Fitting an antibody to a GNAT family acetyltransferase

This site on a GNAT family acetyltransferase from Bacillota mixes acidic, basic and hydrophobic side chains across strands, helices and loops. A binder has to cover that surface while making up for the water it strips from polar groups. The binder here is an antibody Fv, and each chain is numbered sequentially. All structures and outcomes are computed, and none has been checked by experiment.

Target: MEFKEETSRIVLLDEGKEIGEITWSTDGGDGLIVEHTGVDGTYRGQGLAGKLVAEVVAYARRNDKKIIPVCSYAKKEFERTPDYEDVWKK

Starting antibody: VH: QVQLQQWGAGLLKPSETLSLTCAVYGGSKFRHEVSWIRQPPGKGLEWIGEIDDDGNTDYNPSLKSRVTMSVDTSKNQFSLKVSSVTAADTAVYFCARGEDRASGMAVWGKGTTVTVSS VL: QSVLTQPPSASGTPGQRVSISCSGSSSNLENYLVWWYQQLPGTAPKLLIFYNNKRPSGVPDRFSGSKSGTSASLAISGLRSEDEADYYCAARSSSGLDMVFGTGTKVTVL

Predicted complex (target, then binder):
Amino acid sequence: MEFKEETSRIVLLDEGKEIGEITWSTDGGDGLIVEHTGVDGTYRGQGLAGKLVAEVVAYARRNDKKIIPVCSYAKKEFERTPDYEDVWKK
Amino acid sequence: QVQLQQWGAGLLKPSETLSLTCAVYGGSKFRHEVSWIRQPPGKGLEWIGEIDDDGNTDYNPSLKSRVTMSVDTSKNQFSLKVSSVTAADTAVYFCARGEDRASGMAVWGKGTTVTVSS
Amino acid sequence: QSVLTQPPSASGTPGQRVSISCSGSSSNLENYLVWWYQQLPGTAPKLLIFYNNKRPSGVPDRFSGSKSGTSASLAISGLRSEDEADYYCAARSSSGLDMVFGTGTKVTVL
């Protein structure tokens, strides 16, 4: 499985098949509004949505951005992951 | 394309429990909460709260002690209950859901008028 | 409870530009995401602007949103008679769970 960065999203691929994504918009400043985190239903239960959040966190760190976690999954992930505090735009 | 239909009791006496249901039709790859909003006659919009498909809720702090939301995922039906109603709870009640990339209240139901008599 | 303050009314003639402000009573909107809604008489609200300045598909580009540190604004350029409606801002901080509506602005087309 591999992650692929695209314009305003990161895609999770399994042998070329898109099985998950995390998408964002900008707030007009340094904020990435994480609006959707999704994994194909046949791939659920493997922690892949959490890995997608980790990927957008890594992207934000590389690009000196902060994250506004709007979608409910990303919001919960940020609440339970102390390591993400440095990129959480509050 | 997402569509919302609402129903529930429209006429209540003081101290009764308001109970409304919102059915969500149509698919979306995006997961969105269902929100409830009310509007007293001639007044502005008041957010009541929201609930996701897993049953996690966030309520308006001023209403939280009287509000309960629930979801039946097998039917895609979302319920609102407001206990101990008074005349101040008379309003049009809306449900709303996000659509596509727009979170929050992108698509709205037509509303259900609730009147609390004296 | 938190309140977003809007002017109670605004007016213009057809073709003019009308702006509506939205400001918080106890804090700046600096870290808030802002939505704007149009409510035509007797109807449910309709989303015009989300995430401060984004337009959903089907909303004309004469509607624009902006946010400047302490407040948000909706602008209606090229005002038309069908724009006569109530307009509401709504906001949610990036760390908050609550959505708060503004007090509403009635726009009249003269």

Each design is made from, and compared with, the best one so far, called the reference. The starting antibody is the first reference.

Problem 1. What do light-chain N52M in CDR-L2 and S95G in CDR-L3 do?

Solution. The pair is computed to be unfavorable and is dropped. Light-chain N52 has no steady partner, while S95 rests against target K90. The variant cannot be placed reliably on the target. Glycine may loosen the loop, but neither edit is tested alone.

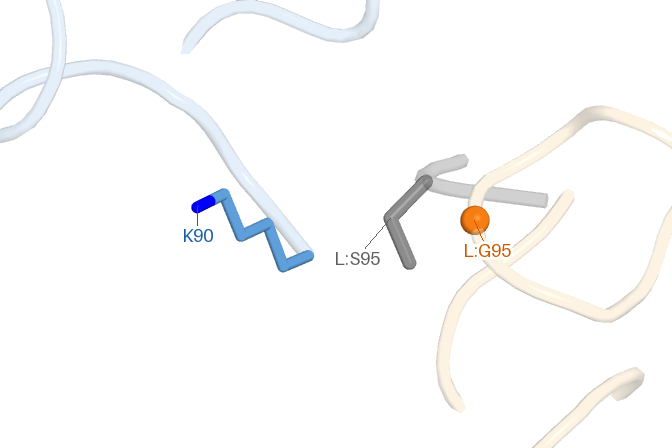
Light-chain S95G is overlaid on the reference pose near target K90, with the old side chain gray, the new one orange and the target blue. Throughout, dashed lines are the polar contacts of just the one model drawn; the discussion ignores those that don't recur across predictions.

Problem 2. How do heavy-chain F30M and R101Y fare with light-chain Y51L?

Solution. They give a poorer predicted binder of uncertain pose, so the reference stays. Heavy-chain F30 in CDR-H1 lies against target H36, and light-chain Y51 in CDR-L2 against target S25 and I33. Heavy-chain R101 in CDR-H3 hydrogen-bonds to the target's W24 backbone and forms a salt bridge with its E35. Tyrosine cannot replace that charge, which is one plausible cost.

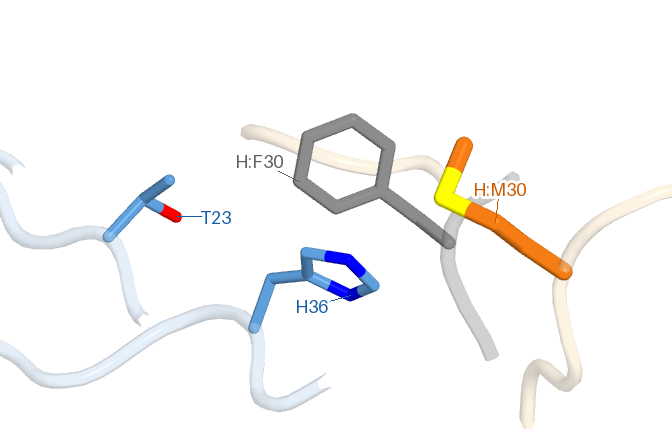
Heavy-chain F30M is overlaid on the reference pose near target T23 and H36.

Problem 3. What follows from heavy-chain R101H with light-chain L33H and Y51H?

Solution. The set is computed to be unfavorable and is discarded. Along with the arginine and tyrosine just described, it replaces light-chain L33 in CDR-L1, which touches target I33 and I68. No dependable pose emerges. Histidine, polar and mostly neutral, probably substitutes poorly for both a cation and a hydrocarbon.

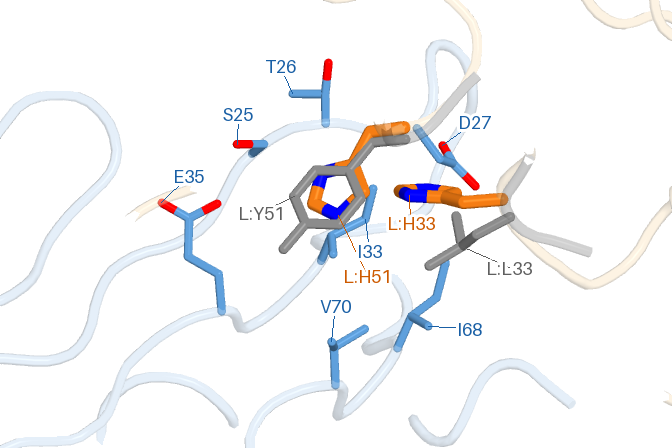
Light-chain L33H and Y51H are overlaid on the reference pose near target S25, I33, E35 and I68.

Problem 4. Does light-chain L33I alone matter?

Solution. Yes, it makes a poorer predicted binder, and leucine stays. Isoleucine is similarly hydrophobic but branches closer to the backbone. The fit against target I33 and I68 may therefore depend on shape, though the new pose is too uncertain to show how.

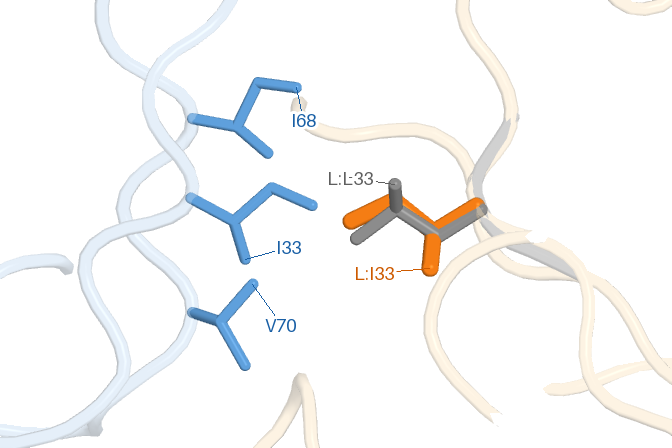
Light-chain L33I is overlaid on the reference pose near target I33, I68 and V70.

Problem 5. What does light-chain S94Y do in CDR-L3?

Solution. It is computed to be strongly favorable and gives the new reference. The serine touches target I68 and hydrogen-bonds to the K89 backbone. Tyrosine gives up that bond but lies against target I68, K89 and K90, while light-chain L33 loses touch with I68. The ring probably gains by covering the isoleucine and the hydrocarbon stems of the lysines.

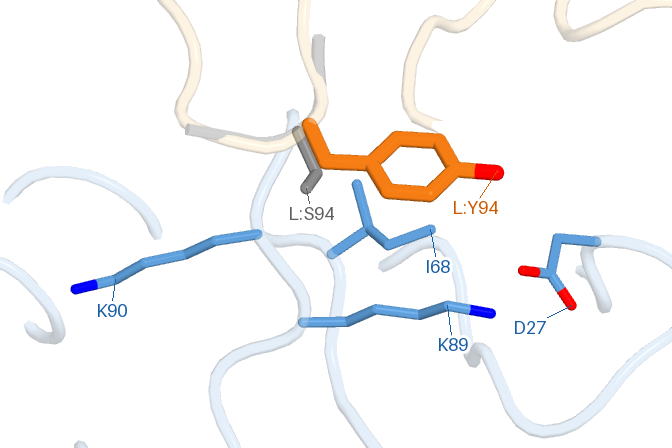
Light-chain S94Y is shown with target D27, I68, K89 and K90.

Problem 6. How do light-chain N31H and Y94E fare?

Solution. The result is a far poorer predicted binder, with no reliable placement, and is set aside. Light-chain N31 in CDR-L1 touches target K90 and bonds to its backbone, which histidine may disturb. Glutamate might suit the nearby lysines, but it removes the ring and would bring charge close to the target's hydrophobic I68.

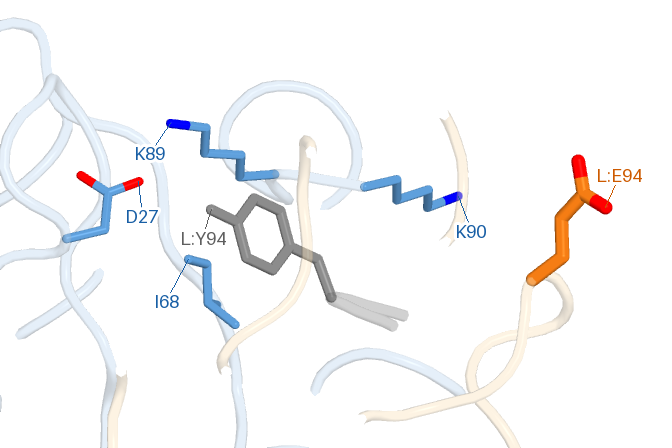
Light-chain Y94E is overlaid on the reference pose near target D27, I68, K89 and K90.

Problem 7. What is the effect of light-chain L33G?

Solution. It is computed to be strongly unfavorable, so leucine is kept. Glycine has no side chain to cover target I33, and the pose becomes uncertain. Lost hydrophobic contact and a floppier loop could both contribute.

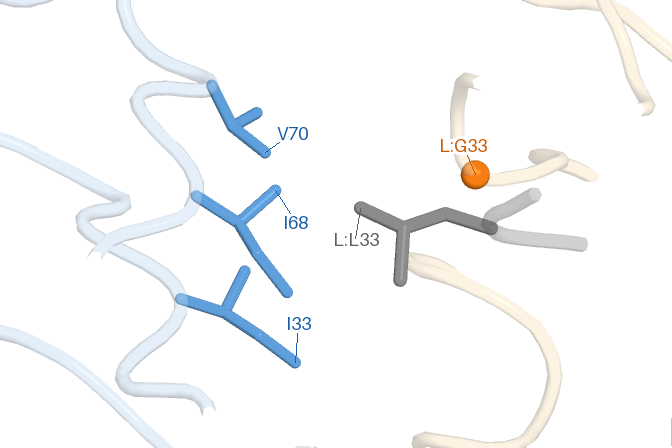
Light-chain L33G is shown with target I33, I68 and V70.

Problem 8. What happens with light-chain S95R?

Solution. This is a better predicted binder and becomes the reference. The serine only grazes target K75 at this stage. Arginine forms a salt bridge with target E85, hydrogen-bonds to the W88 and K89 backbones, and lies along W88 and K90. These gains apparently outweigh the like charge of K90 and some losses elsewhere, including the bond from light-chain N31 to that lysine's backbone.

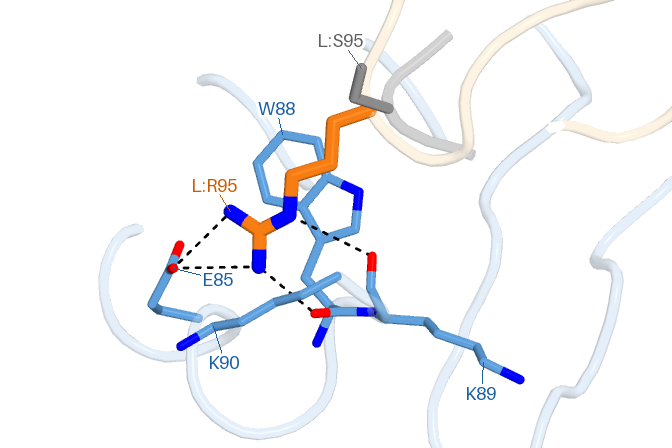
Light-chain S95R is shown with target E85, W88, K89 and K90.

Problem 9. How does heavy-chain S103R in CDR-H3 fare with light-chain R95S?

Solution. The pair is computed to be unfavorable and is not kept. Heavy-chain R103 preserves the serine's contacts with target E35 and also reaches V70 and C71. Light-chain S95, however, keeps only a contact with target K90. Given the previous design, the lost salt bridge and backbone bonds are the likely cost.

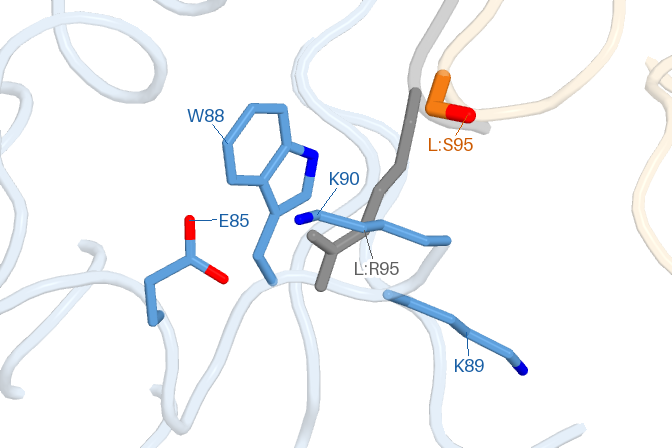
Light-chain R95S is shown with target E85, W88, K89 and K90.

Problem 10. What do heavy-chain E33D in CDR-H1 and D54Y in CDR-H2 do?

Solution. Together they are computed to be favorable, and both enter the reference. The shorter heavy-chain D33 leaves target C71, keeps the bond to the S72 backbone and adds one to its hydroxyl. Heavy-chain Y54 trades a salt bridge with target R44 for packing against R44, A49 and Y73. Either the added bond or the broader coverage could be responsible.

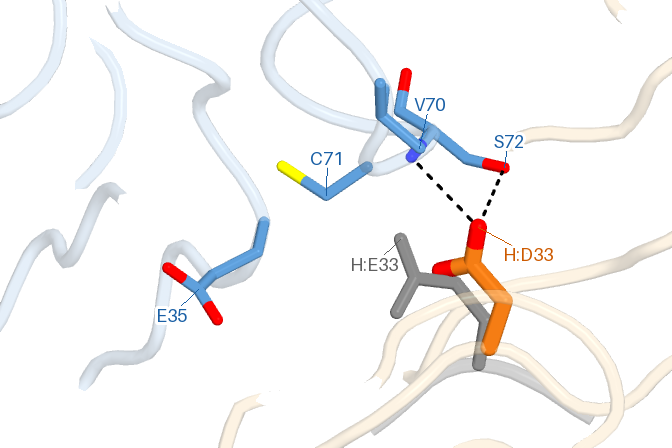
Heavy-chain E33D is shown with target E35, V70, C71 and S72.

Problem 11. What comes of heavy-chain F30N with light-chain N31D and Y94E?

Solution. A far poorer predicted binder results, without a trustworthy pose, and the reference holds. Heavy-chain F30 touches target H36, and light-chain N31 touches target K90. Light-chain Y94 covers target I68 and K89 and bonds through its backbone to W88. Both designs containing Y94E fall sharply, which casts suspicion on it, though both also alter light-chain N31.

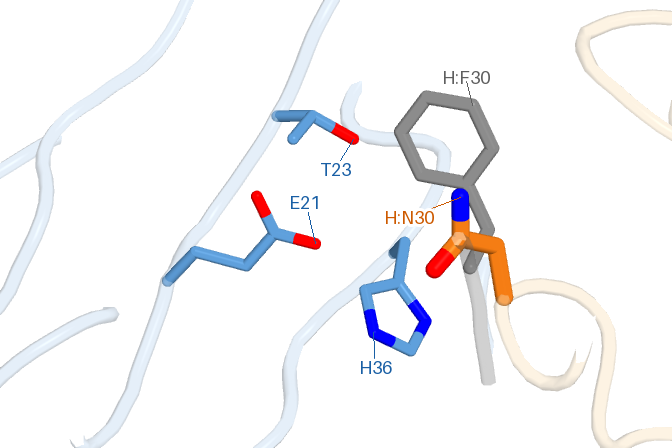
Heavy-chain F30N is shown with target E21, T23 and H36.

Problem 12. How do heavy-chain F30S and D58N fare with light-chain R92L?

Solution. They make a better predicted binder, which becomes the reference. In CDR-L3, light-chain R92 bonds to the target's V70 backbone but puts positive charge beside K75, whereas leucine nestles against both residues. In CDR-H2, heavy-chain N58 swaps a salt bridge with target K75 for a hydrogen bond to K76. Heavy-chain S30 only brushes target E21 and H36. Relief of repulsion is a reasonable explanation, but no design isolates it.

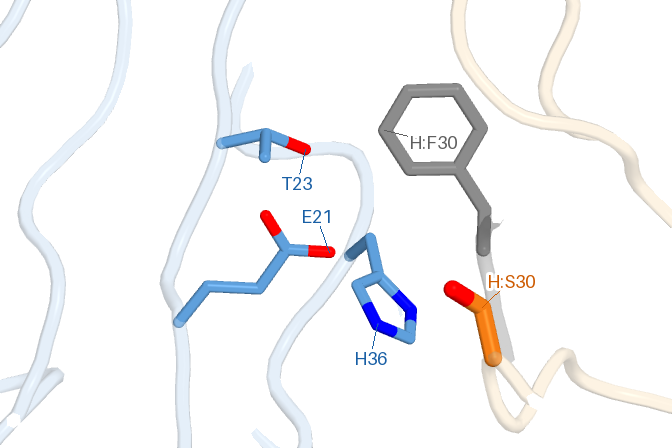
Heavy-chain F30S is shown with target E21, T23 and H36.

Problem 13. What follows from heavy-chain N58S and light-chain Y94T?

Solution. The combination is computed to be unfavorable and is dropped. Heavy-chain S58 loses the bond to target K76 and scarcely reaches K75. Light-chain T94 still touches target I68 and K89, and bonds to the K89 and K90 backbones in place of W88. The smaller side chains may simply fill their sites less well.

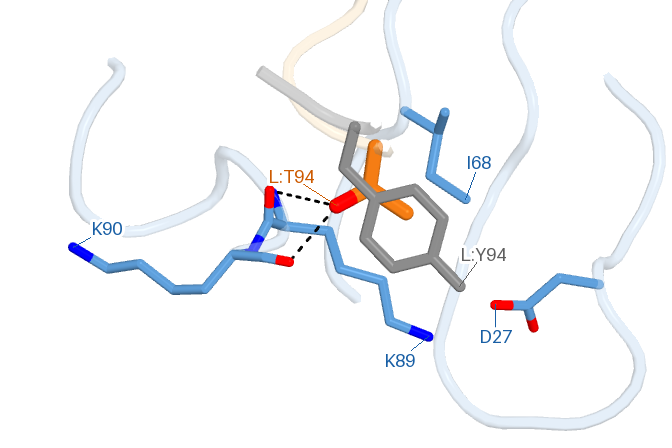
Light-chain Y94T is shown with target D27, I68, K89 and K90.

Problem 14. What do heavy-chain D53L and T57S in CDR-H2 do with light-chain L92I?

Solution. They yield a much poorer predicted binder, and none is kept. Heavy-chain L53 loses the aspartate's salt bridge and backbone bond to target R44, while heavy-chain S57 retains the backbone bond to target K76. Light-chain I92 leaves target K75 and hardly meets V70. The unedited light-chain Y94 also loses its contacts, suggesting that the disturbance spreads along CDR-L3.

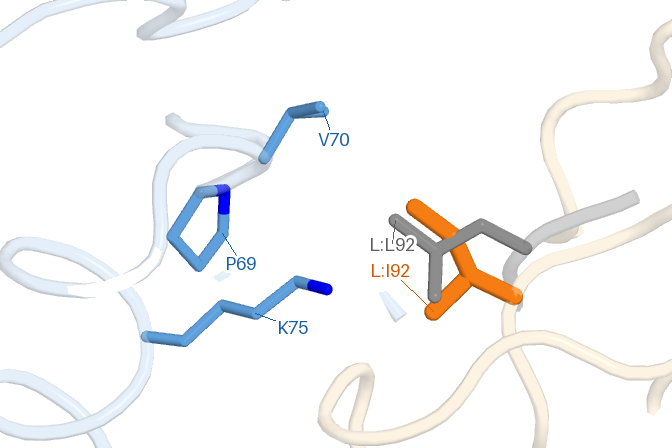
Light-chain L92I is shown with target P69, V70 and K75.

Problem 15. What is the effect of heavy-chain D52F in CDR-H2?

Solution. It is computed to be strongly unfavorable, so aspartate stays. That aspartate sits against target S72, which heavy-chain D33 and E50 also engage. A bulky nonpolar ring probably crowds this polar cluster, although the variant has no settled pose to inspect.

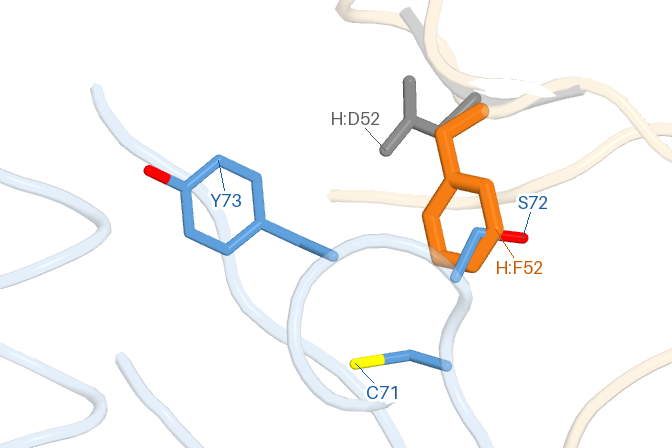
Heavy-chain D52F is overlaid on the reference pose near target C71, S72 and Y73.

Problem 16. How does heavy-chain T57L fare with light-chain R95D?

Solution. This far poorer predicted binder has no convincing placement and is discarded. Heavy-chain T57 bonds to target K76 through its backbone, as leucine could in principle. The charge reversal is the likelier cause, since light-chain D95 would repel target E85 and could not donate arginine's hydrogen bonds.

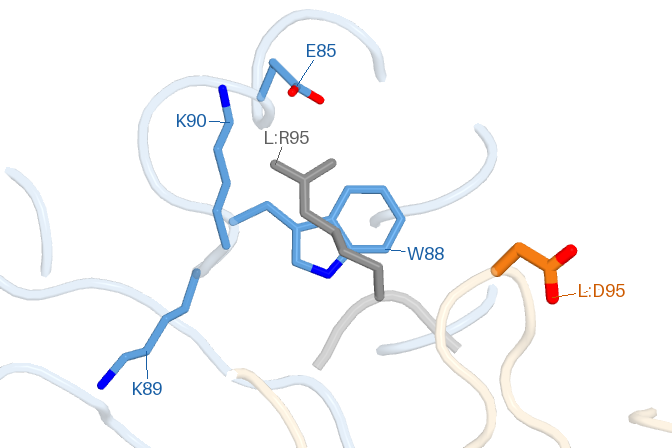
Light-chain R95D is overlaid on the reference pose near target E85, W88, K89 and K90.

Problem 17. What happens with heavy-chain S30F and Y54D?

Solution. Predicted binding is essentially unchanged, and the reference stays. Heavy-chain F30 spreads over target E18 to E21 and G38 to D40, where serine makes little contact. Heavy-chain D54 regains the salt bridge with target R44 but loses tyrosine's packing against R44 and Y73 and its bond to the V39 backbone. The edits may offset each other, or each may matter little.

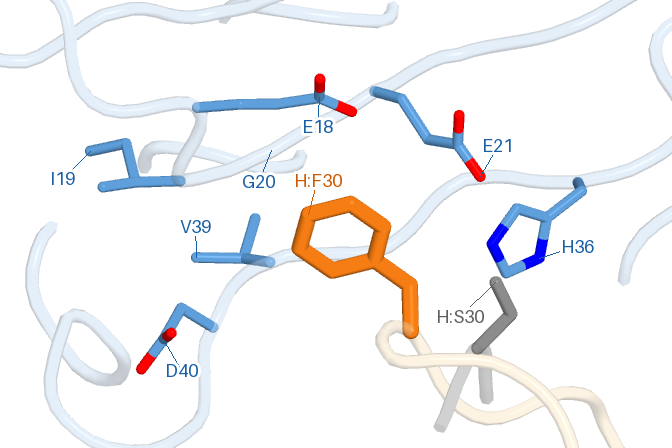
Heavy-chain S30F is shown with target E18, I19, G20, E21, H36, V39 and D40.

Problem 18. What does heavy-chain D52L do?

Solution. It is computed to be unfavorable and is not kept. Leucine only skims target S72 and Y73, and its neighbors suffer too. Heavy-chain E50 loses its bond to target S72, while heavy-chain Y54 and N56 part from target Y73 and K76, respectively. The penalty is milder than for phenylalanine, consistent with a site suited to a small polar residue.

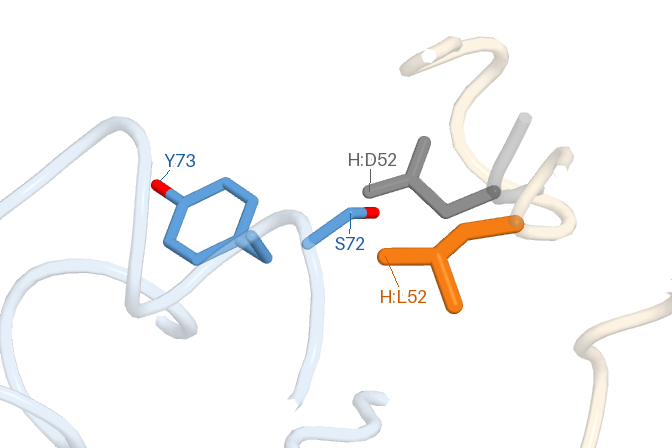
Heavy-chain D52L is shown with target S72 and Y73.

The best design overall is that of Problem 12, a far better predicted binder than the start, with a confidently modelled interface. It carries heavy-chain F30S, E33D, D54Y and D58N, and light-chain R92L, S94Y and S95R.

Final antibody: VH: QVQLQQWGAGLLKPSETLSLTCAVYGGSKSRHDVSWIRQPPGKGLEWIGEIDDYGNTNYNPSLKSRVTMSVDTSKNQFSLKVSSVTAADTAVYFCARGEDRASGMAVWGKGTTVTVSS VL: QSVLTQPPSASGTPGQRVSISCSGSSSNLENYLVWWYQQLPGTAPKLLIFYNNKRPSGVPDRFSGSKSGTSASLAISGLRSEDEADYYCAALSYRGLDMVFGTGTKVTVL

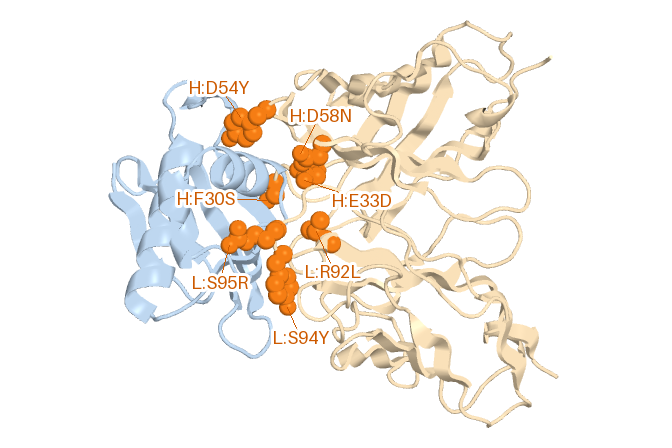
The whole final complex shows the target in pale blue and the binder in pale orange, with side chains that differ from the start as orange spheres.

The predictions most clearly favor a tyrosine at light-chain 94 over target I68 and K89, and an arginine at light-chain 95 reaching target E85 and the W88 and K89 backbones. They also favor leucine at light-chain 33 against target I33, and the small, polar aspartate at heavy-chain 52 beside target S72. Single edits support each of these.

Grouped edits give weaker support for leucine at light-chain 92 against target V70 and K75. On the same footing, the predictions favor heavy-chain D33 and N58 as hydrogen-bond partners for target S72 and K76, and heavy-chain D53 and R101 as countercharges to target R44 and E35. Heavy-chain 30 and 54 appear more flexible, at least when changed together.

The predictions argue against large hydrophobic residues at heavy-chain 52, against shrinking or rebranching light-chain L33, and probably against acids at light-chain 94 and 95, despite the target lysines nearby.